# Shaping a minibinder against a bacterial cupin domain

The starting design is a helical, arginine-rich minibinder of 93 residues. Its target is a bacterial cupin type-2 domain-containing protein, on which it has no reliably predicted position.

Target sequence: MKLFDLQEFAKFGSDKPFRELLFDSPNLRVLNFNFEPGQEMPVHSHPGDSEVALLILEGEGMFTGGAQDVPARAGVLQIMPVSQPHGLKAKTRLRLLVFIAPTL

Starting design: QEESAAERRRRLRRRRRREEAFVARNLRTIRRMLADPNLSPERRRLLRNFYRRLRRVLRRFRRLRGRNISDAEDERLHRDFRRVKVEYAFSLV

The two are predicted to dock like this:
Amino acid sequence: MKLFDLQEFAKFGSDKPFRELLFDSPNLRVLNFNFEPGQEMPVHSHPGDSEVALLILEGEGMFTGGAQDVPARAGVLQIMPVSQPHGLKAKTRLRLLVFIAPTL
Amino acid sequence: QEESAAERRRRLRRRRRREEAFVARNLRTIRRMLADPNLSPERRRLLRNFYRRLRRVLRRFRRLRGRNISDAEDERLHRDFRRVKVEYAFSLV
Repeated sequence: MKLFDLQEFAKFGSDKPFRELLFDSPNLRVLNFNFEPGQEMPVHSHPGDSEVALLILEGEGMFTGGAQDVPARAGVLQIMPVSQPHGLKAKTRLRLLVFIAPTL
Repeated sequence: QEESAAERRRRLRRRRRREEAFVARNLRTIRRMLADPNLSPERRRLLRNFYRRLRRVLRRFRRLRGRNISDAEDERLHRDFRRVKVEYAFSLV
């Protein structure tokens, strides 16, 4: 069993977003990204049938990659196939939890 | 509470086995991705780079399989593995 207190990962980087790989198995990958304002996860996609979930833990920004950018704020969860373009722009300091299942 | 030297060595050997398995699994995954004819040239270059780096780490794990090594050697291998693992995992988000 793995237990994480994500407040222990409330860290930020000046040049690039803080990032941490919390868990990685064949069935599930869990990553944490934290952004200063203006930092982003560039729009991208991956081949395969896996799904990605983007959960905003704290802050505000925009989900990118679709026809229009979509507001993102704490508590909002976006889920899509990894093959669909996805990304994120931080407007404020923003903490993000990412799940990928099954792992690529 | 305090781990003995023998207990630490067993724990570190178990860690090395798990890390080796991770690298082997991901080399197979990268080979599958590289078989995609629609892969962009940029993505293909990125995946080939990670393939080479993971293969080098795998060879180090295999050379040391089942052996006792110094704590310093173990930590160096673990650190090098973690660097590649983290970069690779984030490239697949």

All structures and binding outcomes here come from computation rather than measurement. Each design makes one mutation in the binder and is compared with the current lead, initially the starting design.

## Positions along binder helices 1 and 3

What does Met33Tyr do in helix 1, where the methionine has no dependable target contacts?

Prediction: The effect is neutral. The binder's position remains uncertain with the aromatic ring, and Met33 stays.

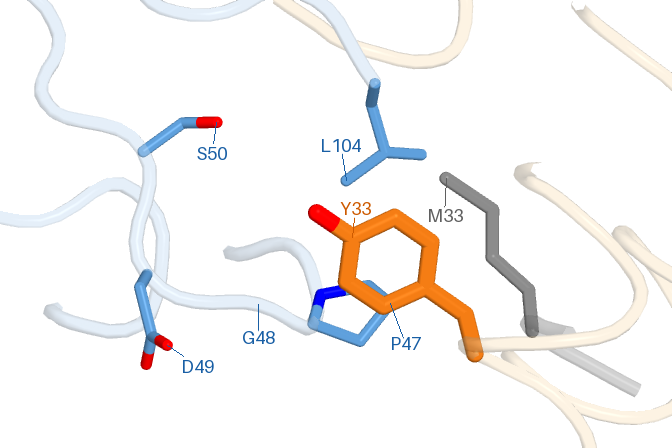
Met33Tyr near target Pro47 and Leu104, with the old side chain gray, the new one orange and target residues blue. The close-ups each come from a single predicted structure, whose polar contacts are dashed; some don't hold up in repeat predictions, and the text doesn't count them.

How does Leu92Asp fare at the end of helix 3, where the leucine has no established partner?

Prediction: The effect is negative. Trading a hydrophobic side chain for a charged one leaves the binder unplaced, so no contact explains the loss.

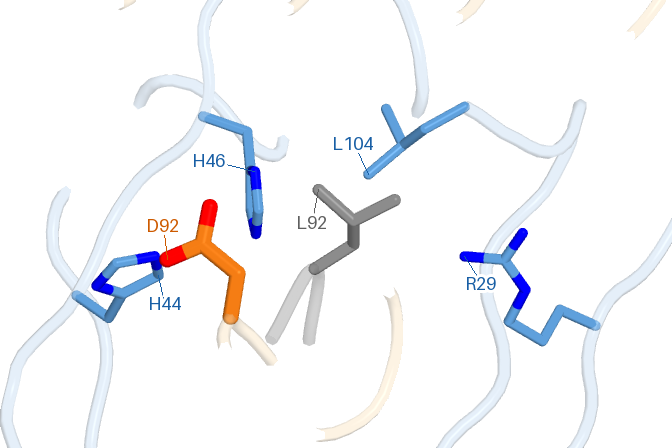
Leu92Asp with target Arg29, His44, His46 and Leu104.

Does Arg25Lys matter in helix 1, where the arginine's partners are likewise unknown?

Prediction: The effect is negligible. Lysine keeps the charge and flexibility, the pose stays unresolved, and the lead is unchanged.

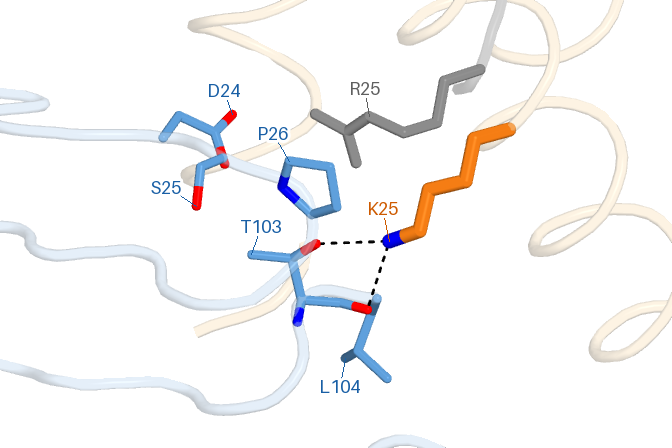
Arg25Lys with target Pro26, Thr103 and Leu104.

What about Met33Arg, at the methionine that has no defined contacts?

Prediction: This mutation has a negative effect. It adds charge to an already cationic binder, but without a trustworthy pose the cause is unclear.

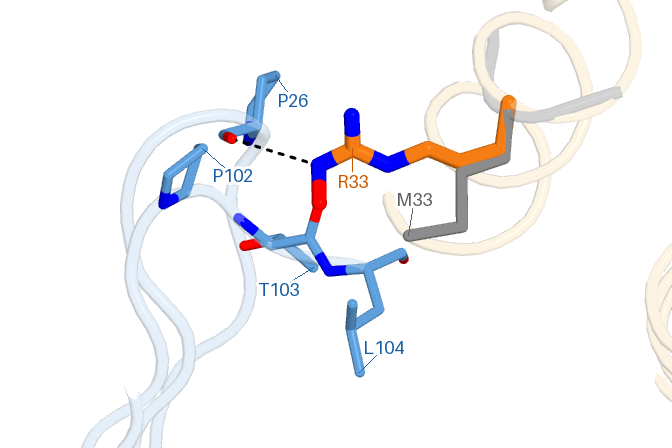
Met33Arg with target Pro26, Thr103 and Leu104, the old binder laid onto the new pose.

What follows from Arg82Gln, which replaces a helix 3 arginine with no assigned partner?

Prediction: The effect is neutral. Removing this charge leaves the placement just as uncertain, and Arg82 stays.

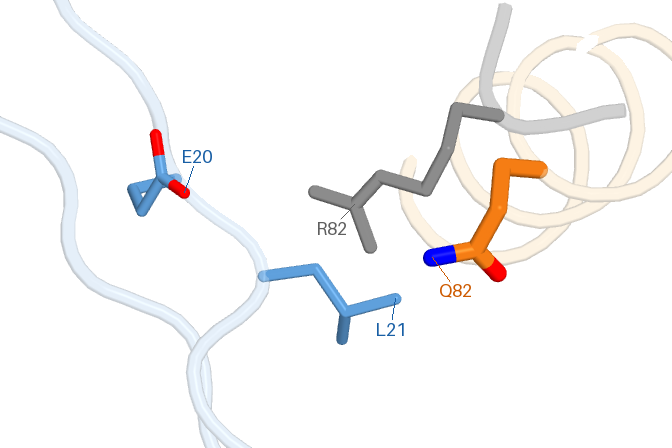
Arg82Gln with target Glu20 and Leu21.

How does Arg25His compare, again replacing an arginine without reliable contacts?

Prediction: The effect is positive, and this design becomes the current lead. The binder now takes a defined position, with His25 resting against target Pro26 and hydrogen bonding to target Thr103. A compact ring that can both pack and bond probably suits this spot better than the long, charged arginine or lysine.

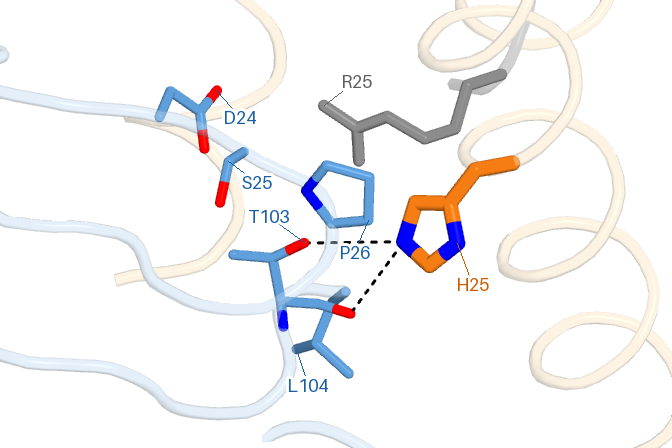
Arg25His with target Pro26 and Thr103.

## The end of helix 3

Binder Leu92 now touches target His46 and Leu104, and its backbone hydrogen bonds to His46. What does Leu92Val change?

Prediction: The effect is positive, and Val92 joins the lead. It keeps the backbone bond and the Leu104 contact but no longer packs against His46, while binder Val93 loses touch with target Met41. These losses do not explain the gain, though a smaller hydrophobic group may fit more comfortably.

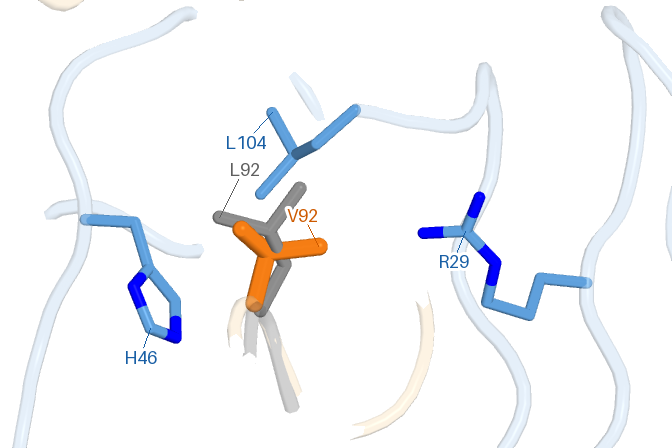
Leu92Val with target Arg29, His46 and Leu104.

Binder Phe90 lies across target strand residues Arg19, Glu20, Leu21, Leu31 and Phe33. What happens with Phe90Tyr?

Prediction: The effect is neutral, so Phe90 stays. Tyrosine gives up target Phe33 but hydrogen bonds to the backbone of target Leu21, and binder Lys85 switches from packing against target Asp24 to a salt bridge with it. The gains and losses may cancel.

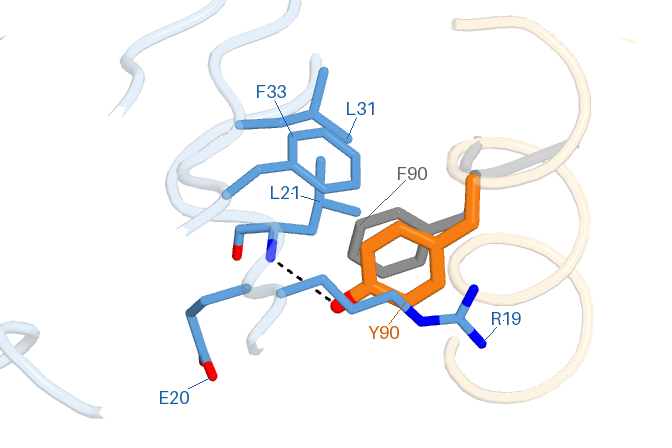
Phe90Tyr with target Arg19, Glu20, Leu21, Leu31 and Phe33.

How does Phe90Ile fare, replacing the ring that spans those strands?

Prediction: Again the effect is neutral, and the lead stands. Isoleucine reaches only target Arg19, but binder Lys85 gains contact with target Leu21, and binder Val93 with target Met41. That packing may compensate, which suggests a ring is not essential here.

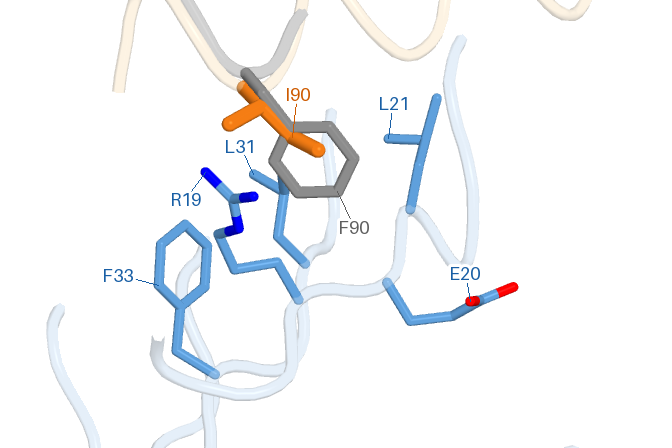
Phe90Ile with target Arg19, Leu21, Leu31 and Phe33.

## Around target Leu104

Binder Tyr88, in helix 3, rests against target Leu104. What does Tyr88Leu do?

Prediction: The effect is strongly negative, and the binder can no longer be placed reliably. Leucine is hydrophobic too, so tyrosine's broad ring, its hydroxyl or both probably help hold the arrangement together.

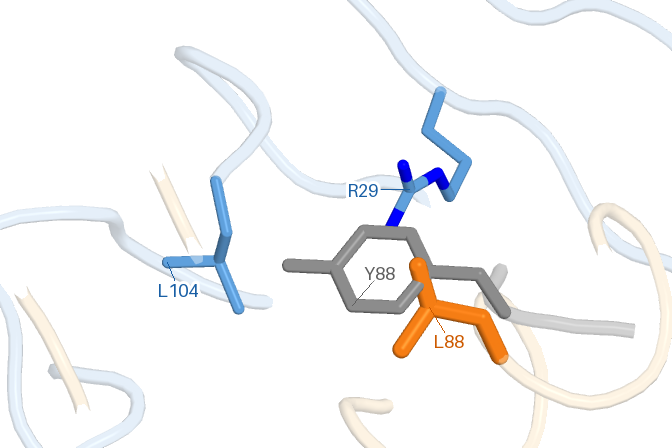
Tyr88Leu with target Arg29 and Leu104.

Binder Thr29 touches the same Leu104 from helix 1. What comes of Thr29Asn?

Prediction: The effect is negligible, and Thr29 stays. Asparagine keeps that contact and hydrogen bonds to the backbone of target Thr103, while binder Val93 loses contact with target Leu31. Either small polar residue seems acceptable.

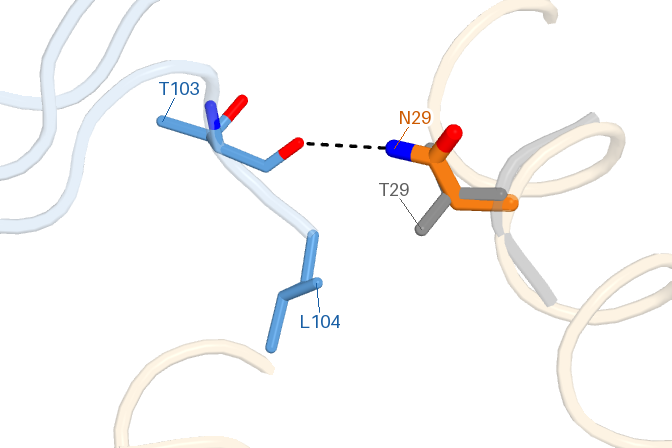
Thr29Asn with target Thr103 and Leu104.

Binder Val92 packs against target Leu104 and bonds through its backbone to target His46. How does Val92Gln compare?

Prediction: A negative effect results, although both interactions survive. The contacts offer no explanation, but given the results with aspartate and leucine, this position seems to prefer something small and nonpolar.

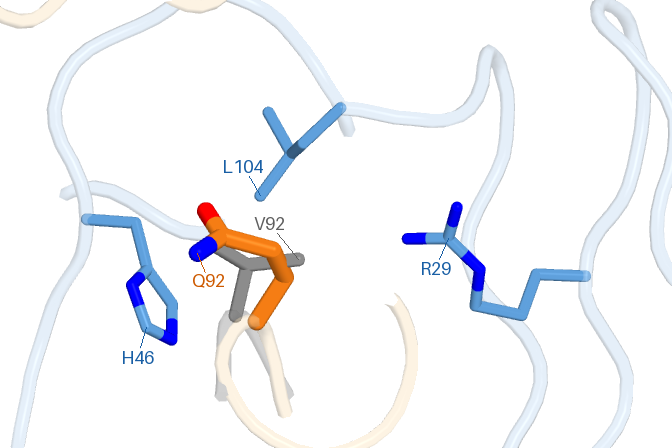
Val92Gln with target Arg29, His46 and Leu104.

## The target's strands and its Pro47 loop

What does Phe90Trp do where the phenylalanine covers target Arg19, Glu20, Leu21, Leu31 and Phe33?

Prediction: The effect is negative. Tryptophan touches all the same residues, and binder Lys85 gains a salt bridge to target Asp24, so the contacts do not account for the decline. The larger ring may be an awkward fit.

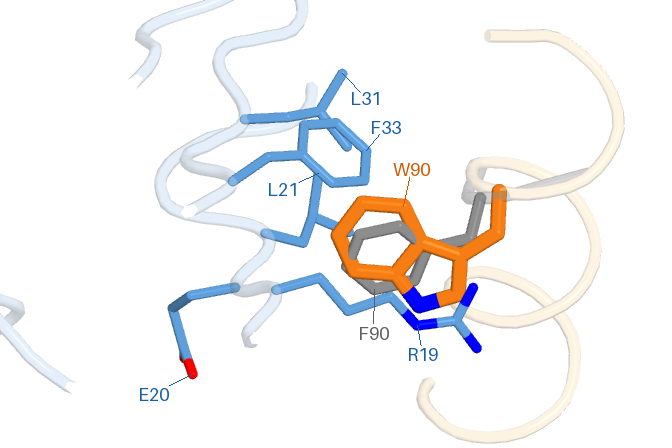
Phe90Trp with target Arg19, Glu20, Leu21, Leu31 and Phe33.

And Phe90Gln, which replaces the ring on that same patch with an amide?

Prediction: Here too the effect is negative. Glutamine touches only target Arg19 and Leu31, and binder Val92 loses its backbone bond to target His46. Since isoleucine is tolerated with even less contact, polarity and the lost bond are likelier causes than reduced coverage.

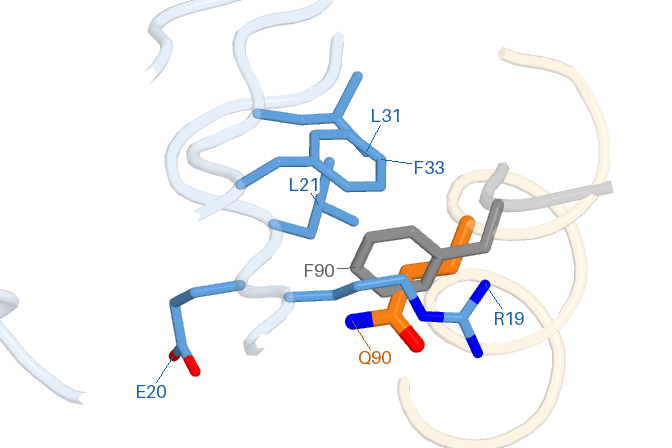
Phe90Gln with target Arg19, Leu21, Leu31 and Phe33.

In the current lead, binder Met33 rests on target Pro47. What follows from Met33Leu?

Prediction: The mutation's effect is negative. Leucine still meets Pro47, but binder Asp36 no longer does, and binder His25 loses its hydrogen bond to target Thr103. A branched side chain may shift helix 1 where flexible methionine can adapt.

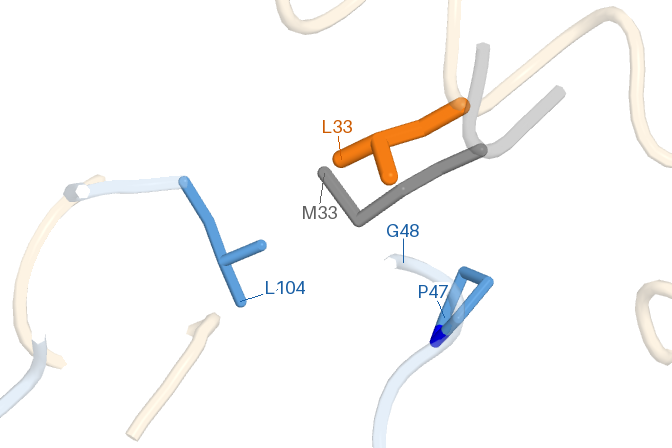
Met33Leu with target Pro47, Gly48 and Leu104.

How does Phe90Arg fare, given that the phenylalanine touches target Arg19 and Glu20 as well as Leu21, Leu31 and Phe33?

Prediction: The effect is strongly negative. Arginine forms a salt bridge with Glu20, but the packing disappears, along with binder Val92's backbone bond to target His46. An ion pair appears to be a poor substitute for covering a largely hydrophobic patch.

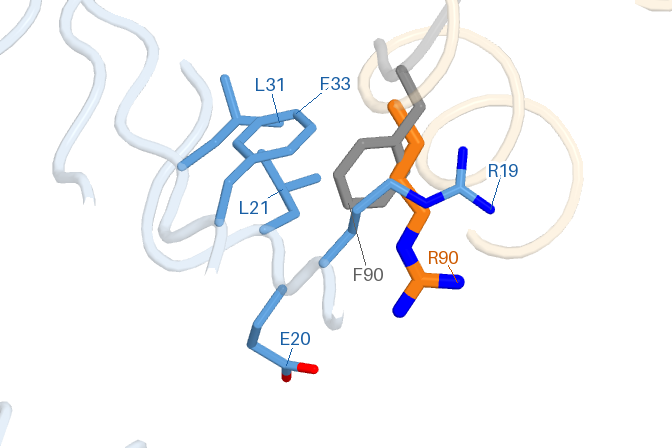
Phe90Arg with target Arg19, Glu20, Leu21, Leu31 and Phe33.

What does Met33Trp do at the methionine that sits against target Pro47?

Prediction: It has a large negative effect. Tryptophan reaches target Leu104 as well as Pro47, yet binder His25 loses its bond to target Thr103 and binder Asp36 leaves Pro47. As with leucine, a less adaptable shape may disturb helix 1. Tyrosine's neutral result says little here, because it comes from a binder with no settled pose.

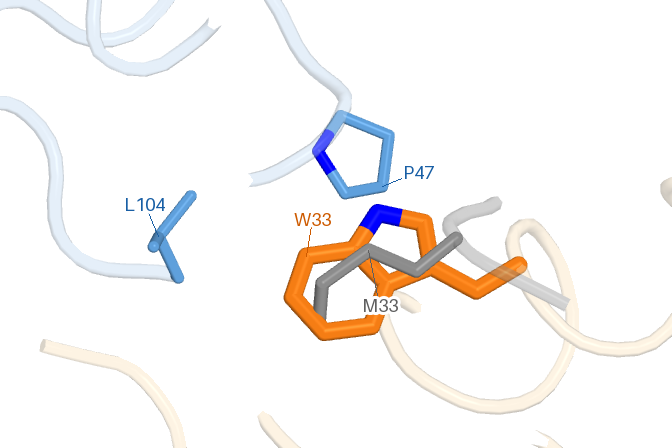
Met33Trp with target Pro47 and Leu104.

## Around target Asp24

Binder Phe22, in helix 1, lies against target Asp24, Ser25 and Pro26. How does Phe22Leu compare?

Prediction: The effect is positive, making this the current lead. Leucine keeps Asp24 and Ser25 but lets go of Pro26, while binder Lys85 gains contact with target Leu21, and binder Val93 with target Met41. Less bulk may let helix 3 settle closer to the target.

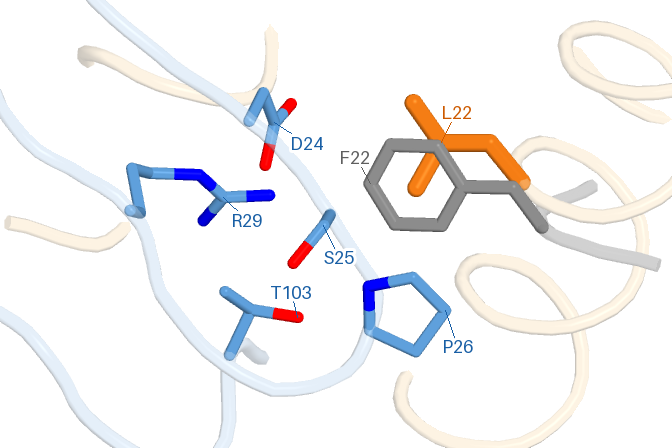
Phe22Leu with target Asp24, Ser25 and Pro26.

Binder Lys85, in helix 3, now packs against target Leu21 and Asp24. What does Lys85Asn change?

Prediction: The effect is positive, and Asn85 is kept. It trades that packing for a hydrogen bond to Asp24, while binder His25 loses its earlier bond to target Thr103. A short amide may meet the carboxylate with less loss of freedom than a long lysine.

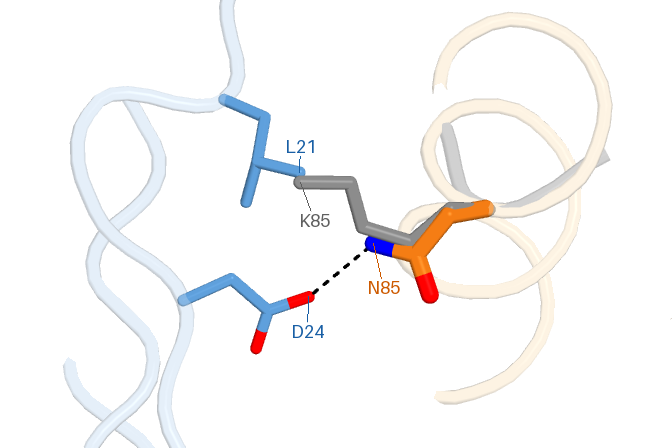
Lys85Asn with target Leu21 and Asp24.

## What this target wants from a binder

The best design carries Phe22Leu + Arg25His + Lys85Asn + Leu92Val. It is predicted to bind far better than the starting design, with a confidently modelled interface.

Final design: QEESAAERRRRLRRRRRREEALVAHNLRTIRRMLADPNLSPERRRLLRNFYRRLRRVLRRFRRLRGRNISDAEDERLHRDFRRVNVEYAFSVV

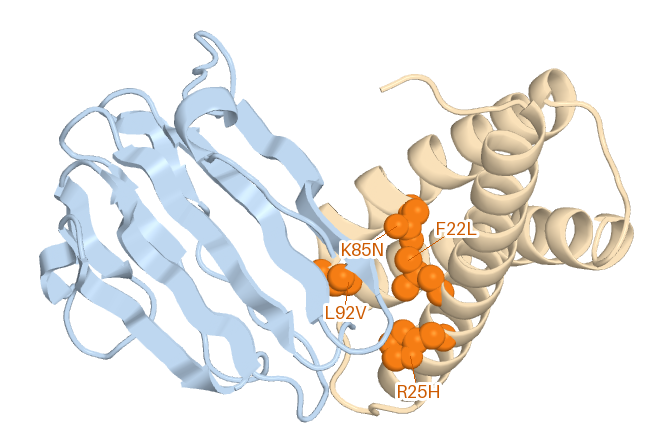
The final complex, with the target pale blue, the binder pale orange and side chains that differ from the start as orange spheres.

On the target's strands, the predictions favor hydrophobic cover of moderate size. Binder Phe90 spans the patch around target Leu21, Leu31 and Phe33, with tyrosine or isoleucine about as good. Binder Ala89 and Val93 extend this cover, and the Val93 backbone hydrogen bonds to target His44, His46 and His86, though neither position is varied. Nearby, binder Asn85 offers the short hydrogen bond donor favored at target Asp24.

Around target Leu104, they favor tyrosine at binder position 88, which in the final model both packs against that residue and hydrogen bonds to its backbone. Position 92 does best with a small nonpolar valine, its backbone bonded to target His46, while position 29 accepts threonine or asparagine.

Along helix 1, they favor leucine at 22, histidine at 25 and flexible methionine at 33. In the final model, Leu22 and His25 both touch target Pro26, His25 bonds to the backbone of target Thr103, and Met33 rests on target Pro47 together with binder Asp36 and Leu39.

The predictions argue against glutamine, arginine or tryptophan at binder position 90, aspartate or glutamine at 92, leucine at 88, and leucine, tryptophan or arginine at 33. An extra contact or salt bridge is not enough by itself: the favored side chains suit their own patch while leaving most neighboring interactions in place.